Mutating a minibinder against a passerine serine/threonine-protein kinase

The target is a serine/threonine-protein kinase from Passeriformes.

Target sequence: TLSSPFNPDAVPPARAEKPPLEQLYREGPLLGSGGFGSVYSGTRLADGAPVRDGNGALLPLELALLWMVSRPGSRGVVRLLDWFEVPEGFALVMERPERCQDLWYFLDERRFLTEPVARGLFRQVLEAVRHCSSCGVLHRDIKAENVLVDLATGEAKLIDFGCGREQDMPDELRPCPIGTPEYSPPEWILFGCYHGQPATIWSLGILLYELVCGHLPFHTKEDIVRGQLCFPARVSQGGDCQHLIRWCLCMDPTDRPSLEDLFEHSWLQEPCLTQETAEMDPCAQ

Starting minibinder: GLKGVYPLMKTPERKRIMRELLELVENPKSSDREIIEKMIELVDVADPEERKSFGQALHAILQ

Predicted starting complex, target first:
């Protein structure tokens, strides 16, 4: 027979090597840099989809955690789409909304958010935190800078799950909060230790305060330990929003709400809560 | 730890993948790429309960 299944020149098909990053994605402008490494805007060549491209030192288990929150994903988490081994460690490719802005800049432009708008964004952050928790993952640095707002949809998405690792993190895997000092809980300041869930709830309280008041409640370690909160008149004295914030910011971590307590809180159940809190009119004076 | 995840795997195939991961992690010659690829393989086949247990174990190691 002229057709032979054996061909001495044939090599069994090698398993295809993944093409290098440069063949799949076009790198655009720098979006940010620091202790976490560098993050660039990018475009997927196959279909033009917008992405974020970051690199830095990353432990294999950190990449696995990111993969878990991305498969299946959640609308509230910026998904890990792809990863590549590179000389300095790993490059991670994340999804990116075409028109987006982090929540810090979003808030700065608007000075503060009305309670209905803040409620919409805060609920989405809570949903993202719940998604991560259901995957066994704790974000560890919740703050306005790590929440991305999709300007076309009003959706909020968590970012910066340790891509490039923050330089202000402990060198070892210690049970200490490392993130933004102004979001740090008092037990870290006083005792150098914390439990992950109560510390996360504290940071959510700081975030909510910042959204409705337009500034951080605490600036120094002394402020955090003192725990004194002042609210502008537009945040109702004795109202549900103040109550929720004060509960999250209890000095004793065991007195803080659980995540489910937050979802059930009356502020998040208020009759005027609308699906259209993304109307995006936060500059009501 | 990570070893505690092995008995939680519900199928022989998932137990095999988890055992291979443990062997890679314990071998000082294993590359980070090999470990990552095996972790992803486990995550992709695990059910939601198994994935949560694995995530908790990984997170505990990072603590």
């Amino acid at each position: 027979t002229l057709s032979s299944p054996f061909n001495p020149d044939a090599v069994p098909p090698a398993r295809a090597e993944k093409p290098p990053l440069e063949q799949l994605y076009r790198e655009g402008p720098l979006l940010g840099s620091g202790g976490f490494g560098s993050v660039y805007s990018g475009t997927r060549l196959a279909d033009g989809a917008p992405v974020r491209d970051g690199n830095g030192a990353l432990l294999p288990l950190e990449l696995a955690l990111l993969w878990m929150v991305s498969r299946p994903g959640s609308r509230g988490v910026v998904r890990l789409l792809d990863w590549f081994e590179v000389p300095e460690g790993f490059a991670l490719v994340m999804e990116r909304p075409e028109r987006c802005q982090d929540l810090w800049y979003f808030l700065d432009e608007r000075r503060f958010l009305t309670e209905p708008v803040a409620r919409g964004l805060f609920r989405q952050v809570l949903e993202a935190v719940r998604h991560c928790s259901s995957c066994g993952v704790l974000h560890r640095d919740i703050k306005a800078e790590n929440v991305l707002v999709d300007l076309a949809t009003g959706e909020a998405k968590l970012i910066d799950f340790g891509c490039g690792r923050e330089q202000d993190m402990p060198d070892e895997l210690r049970p200490c909060p490392i993130g933004t000092p102004e979001y740090s809980p008092p037990e870290w300041i006083l005792f150098g230790c914390y439990h992950g869930q109560p510390a996360t709830i504290w940071s959510l309280g700081i975030l909510l305060y910042e959204l409705v008041c337009g500034h951080l409640p605490f600036h120094t370690k002394e402020d955090i330990v003192r725990g004194q909160l002042c609210f502008p008149a537009r945040v109702s004295q004795g109202g549900d929003c103040q109550h929720l914030i004060r509960w999250c910011l209890c000095m004793d971590p065991t007195d803080r709400p659980s995540l489910e307590d937050l979802f059930e809180h009356s502020w998040l159940q208020e009759p005027c809560l609308t699906q259209e809190t993304a109307e995006m009119d936060p500059c009501a004076q | 730890g990570l070893k505690g995840v092995y008995p939680l795997m519900k199928t022989p195939e998932r137990k095999r993948i988890m055992r291979e991961l443990l062997e890679l992690v314990e071998n000082p010659k294993s590359s980070d790429r090999e470990i990552i690829e095996k972790m992803i393989e486990l995550v992709d086949v695990a059910d939601p309960e198994e994935r949560k247990s694995f995530g908790q174990a990984l997170h505990a190691i990072l603590q």

All structures and binding effects described here are inferred by computation, and none has been measured.

The first mutant is I36A/M39S/G55A. In the binder's third helix, Ile36 rests on target Pro60, Leu63, Trp83 and Phe90, and Met39 on target Leu61 and Ala64. Gly55, in its fourth helix, grazes target Leu65, Met68, Cys135 and Gly136. The calculation strongly favors the mutant, which becomes the incumbent, the design that subsequent mutants are built on and compared with.

Ala36 keeps all its partners except target Leu63, Ser39 nearly leaves the interface, and Ala55 settles against target Met68 and Gly136. Binder Arg33 loses a salt bridge to target Glu85, and binder Arg51 a hydrogen bond to the target's Met68 backbone. Trimming one helix while adding a helix-stabilizing methyl to the other may seat both better, though no single mutation can be credited.

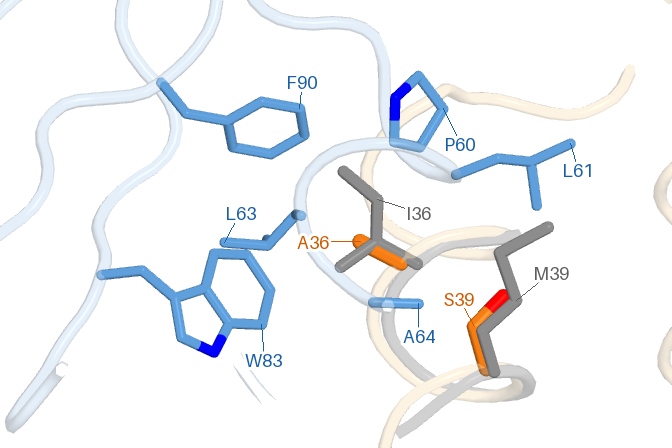
I36A and M39S near target Pro60, Leu61, Ala64 and Trp83, with old side chains gray, new ones orange and target residues blue. Only one of the repeated predictions is pictured each time, with dashes for its possible hydrogen bonds; the discussion ignores those that don't recur across predictions.

Next comes K52I/L58I. Binder Lys52 lies against target Gly136, and binder Leu58 against target Leu61 and Leu65. The predicted effect is positive, and both mutations join the incumbent. Ile52 now meets target Cys135, while Ile58 keeps both leucines, although binder Leu62 loses target Leu61. Either a more hydrophobic contact at 52 or a better shape at 58 could account for the gain.

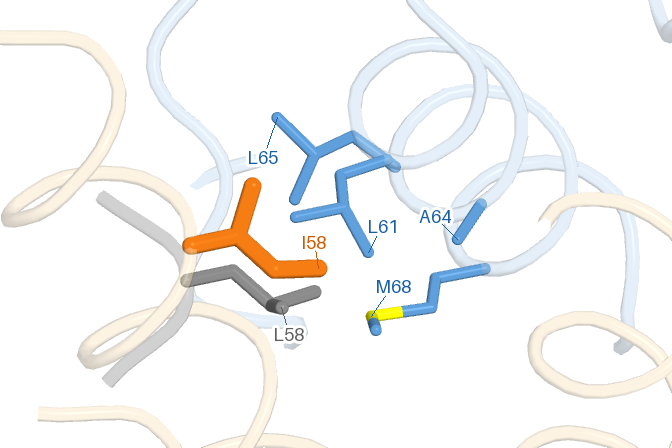
L58I with target Leu61, Ala64, Leu65 and Met68.

R51L/A55I replaces an arginine that hydrogen-bonds to the target's Arg71 backbone and the alanine lying on target Met68 and Gly136. It is disfavored by the calculation. Leu51 cannot make that bond and hardly reaches the target. Ile55 meets target Leu65, Met68 and Cys135, but binder Ile52 and Phe54 lose their packing, so the added bulk may prop the helix away.

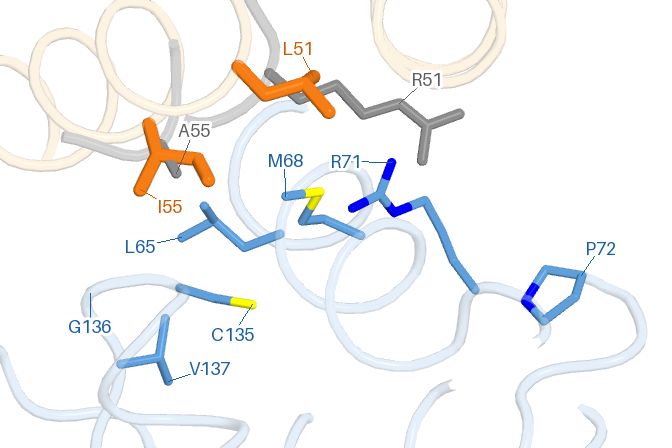
R51L and A55I with target Leu65, Met68, Arg71 and Cys135.

In F54I/I58L, the outgoing phenylalanine touches target Met68, and the outgoing isoleucine target Leu61 and Leu65. The predicted effect is strongly negative. Ile54 still reaches target Met68, but Leu58 only skims the surface, and the binder shifts, breaking the hydrogen bond from its His59 to the target's Gly136 backbone. Side-chain shape here probably helps position the fourth helix.

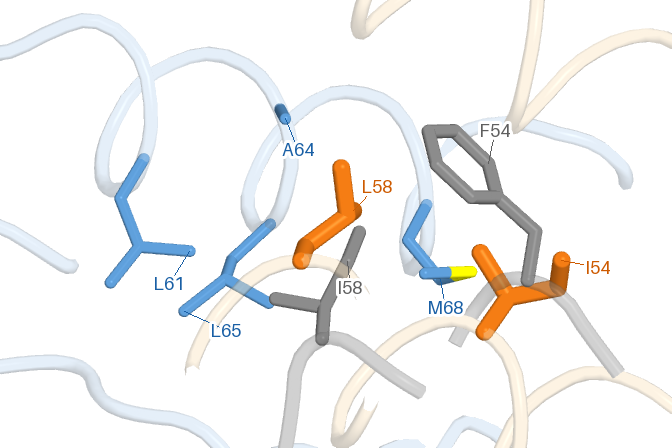
F54I and I58L with target Leu61, Leu65 and Met68.

D32E/I52H/Q63F changes three scattered binder sites: Asp32 on target Pro60 and Phe90, Ile52 on target Cys135, and the terminal Gln63, which brushes target Arg140. The calculation strongly disfavors it. No reliable binding geometry emerges, so contacts cannot tell us which mutation is responsible.

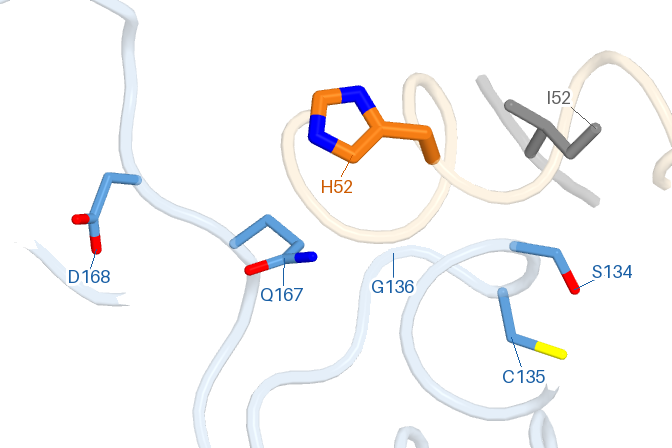
I52H with target Ser134, Cys135, Gly136 and Gln167.

F54L/I58L returns to the binder pair that covers target Met68, Leu61 and Leu65. Here the predicted effect is negative. Leu54 holds on to target Met68, but Leu58 again makes only glancing contact, the binder moves, and its Ile52 leaves target Cys135. The penalty is milder than for F54I/I58L, which differs only at 54, perhaps because leucine suits a helix better than beta-branched isoleucine.

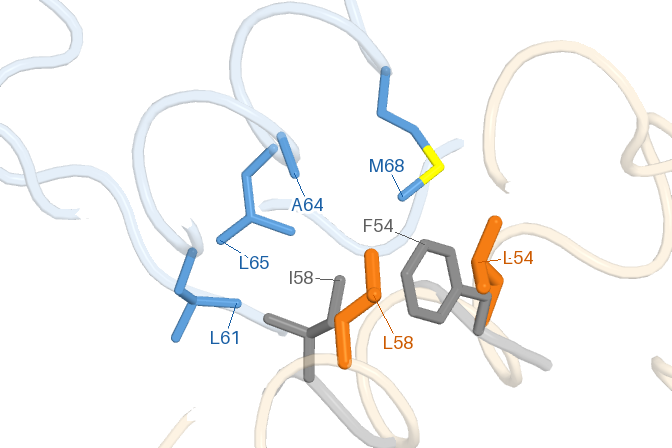
F54L and I58L with target Leu61, Leu65 and Met68.

A55I/L62R alters the alanine on target Met68 and Gly136 and a leucine that leans on target Glu62. This mutant is strongly disfavored by the calculation. Binder Arg62 forms a salt bridge with that glutamate but also approaches target Arg165, whose positive charge may cancel the benefit. Ile55 contacts target Leu65 and Met68, while binder Arg51 loses its hydrogen bond and binder Val43 leaves target Trp67, possibly reflecting crowding at 55.

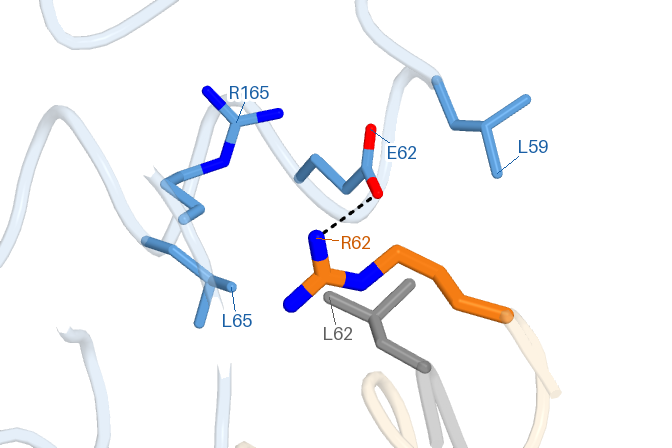
L62R with target Glu62, Leu65 and Arg165.

In D32R/A36V/A55G, the original Asp32 and Ala36 share target Pro60 and Phe90, with Ala36 also on target Trp83, while Ala55 sits on target Met68 and Gly136. The predicted effect is large and negative, and the binder cannot be placed with confidence. Charge reversal, extra bulk at 36 and a more flexible backbone at 55 are all possible causes.

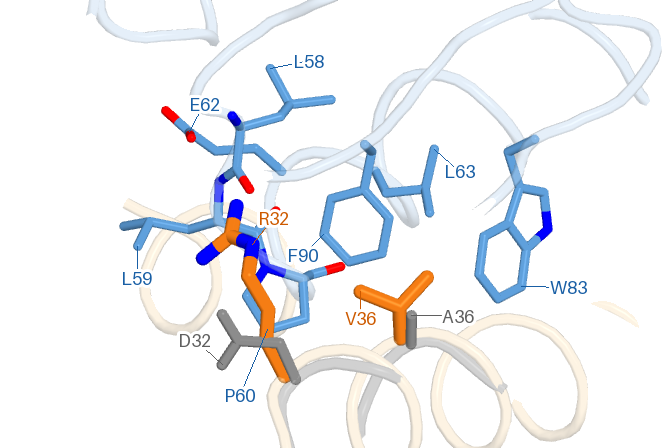
D32R and A36V, laid onto the incumbent's pose, near target Pro60, Trp83 and Phe90.

I52E/A55I replaces the binder's contact with target Cys135 and its small residue against target Met68 and Gly136. The calculation strongly disfavors the pair. Glu52 hydrogen-bonds to target Gln167 and Ile55 reaches target Leu65, Met68 and Glu166, but the binder shifts, losing its Arg51 hydrogen bond and Phe54 packing. The new contacts apparently do not repay the displacement.

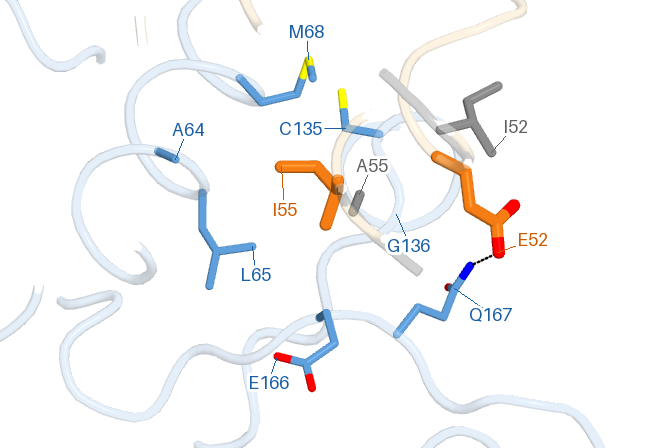
I52E and A55I with target Met68, Cys135, Glu166 and Gln167.

With I35S/D44M/A55F, the binder gives up an isoleucine on target Pro60, an aspartate hydrogen-bonded to target Trp67, and the alanine on target Met68 and Gly136. The predicted effect is strongly negative. There is no dependable pose to read, but serine offers less nonpolar surface, methionine is a poor hydrogen-bond acceptor, and phenylalanine may be too large for 55.

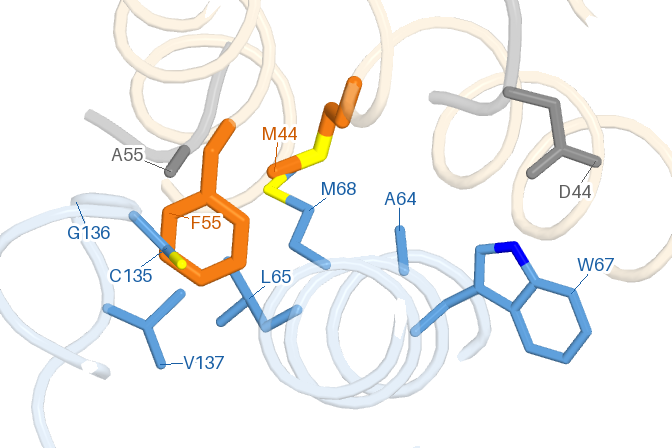
D44M and A55F, overlaid on the incumbent's pose, with target Trp67, Met68 and Gly136.

I40A/H59R involves both contact helices. Binder Ile40 lies against target Trp67 and Trp83, while binder His59 touches target Val137 and Leu138 and hydrogen-bonds to the target backbone at Gly136 and Leu138. The mutant is strongly disfavored by the calculation, and its placement is uncertain. Alanine probably leaves the tryptophans uncovered, and arginine may not reproduce the histidine ring's bonding geometry.

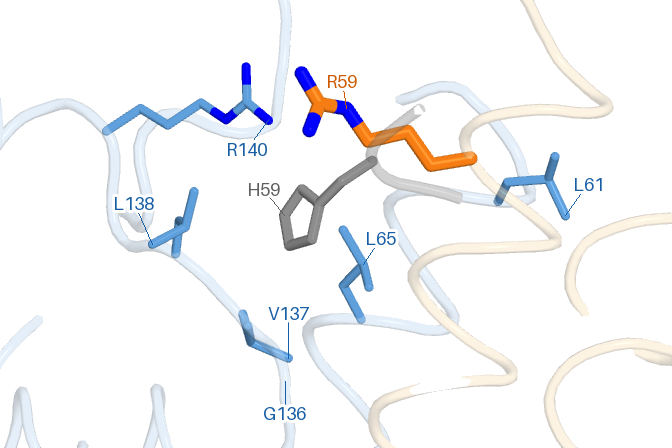
H59R, laid onto the incumbent's pose, with target Gly136, Val137, Leu138 and Arg140.

A36L/Q63V exchanges the alanine facing target Pro60, Trp83 and Phe90 and the glutamine just within reach of target Arg140. Its predicted effect is strongly negative, with no trustworthy docking. Since binder Gln63 contributes little contact, crowding at 36 seems the likelier cause, though it is not isolated.

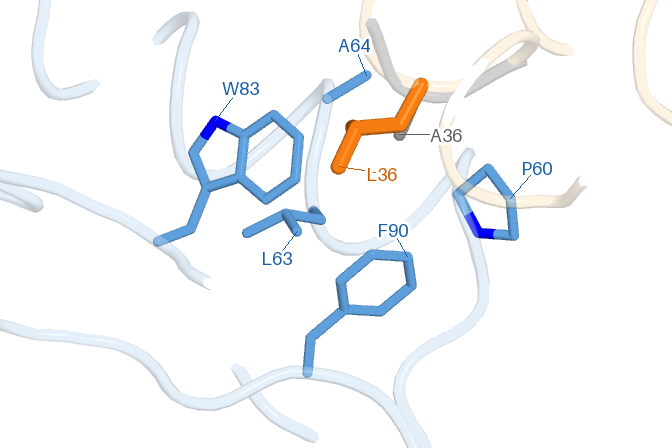
A36L with target Pro60, Leu63, Trp83 and Phe90.

I40L/H59Q makes more conservative substitutions at the isoleucine on the target's two tryptophans and the histidine bonded to its Gly136 and Leu138. The calculation strongly disfavors these too and finds no convincing pose. At least one site seems to need a particular shape, beyond being hydrophobic or polar.

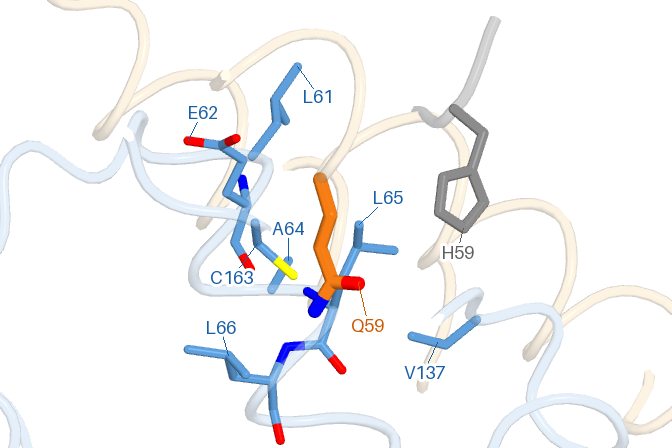
H59Q, overlaid on the incumbent's pose, with target Leu61, Leu65 and Val137.

In V43M/I58L, the existing valine contacts target Trp67 and Met68, and the isoleucine target Leu61 and Leu65. A large negative effect is predicted, and the complex is too uncertain to interpret. Methionine may be too long here. Every return to Leu58 has fared worse, but always alongside another mutation.

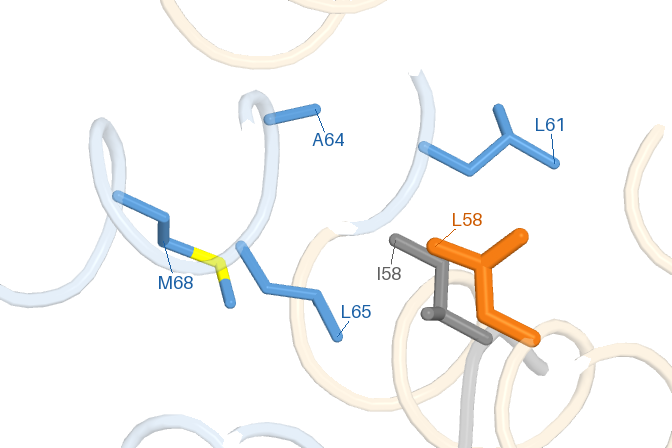
I58L with target Leu61, Ala64, Leu65 and Met68.

K3R/V43I/H59M changes a first-helix lysine with no persistent target contact, the valine on target Trp67 and Met68, and the histidine bonded to the target backbone. It is strongly disfavored by the calculation, again without a well-defined pose. Losing the histidine's hydrogen bonds is a plausible cause, as is added bulk at 43.

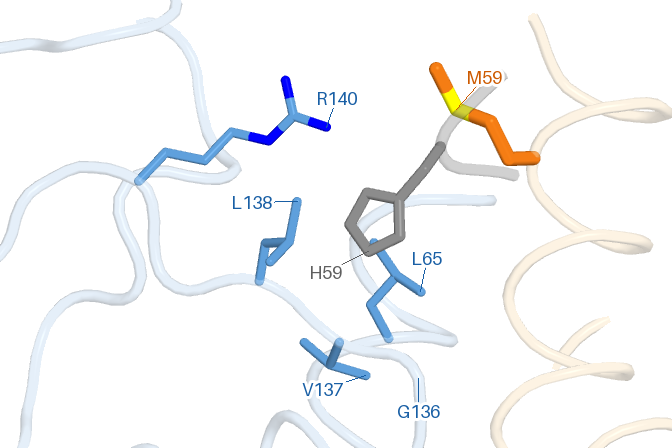
H59M, laid onto the incumbent's pose, with target Gly136, Val137 and Leu138.

The best design overall is therefore I36A/M39S/K52I/G55A/L58I, which has a confidently modelled interface and is strongly favored over the start by the calculation.

Final sequence: GLKGVYPLMKTPERKRIMRELLELVENPKSSDREIAEKSIELVDVADPEERISFAQAIHAILQ

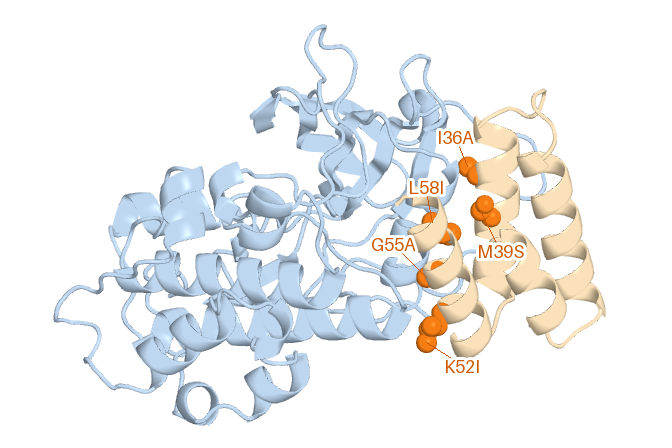
The final complex, with the target pale blue, the binder pale orange and side chains that differ from the start as orange spheres.

Against this target, the predictions favor two closely seated helices with largely hydrophobic contacts. On the binder's third helix, they favor a small Ala36 against target Pro60, Trp83 and Phe90, accompanied by Ser39. Binder Ile40 and Val43 cover target Trp83, Trp67 and Met68, and binder Asp44 hydrogen-bonds to target Trp67. On the fourth helix, they favor a small Ala55 among the hydrophobic Ile52, Phe54 and Ile58, which cover target Cys135, Met68, Leu61 and Leu65, with binder Arg51 and His59 hydrogen-bonding to the target backbone.

The predictions argue against enlarging binder positions 36, 43 or 55, replacing Ile40, Ile58 or His59, or putting a positive charge at 62 near target Arg165. Because the mutations were all made in combination, each of these preferences remains an inference.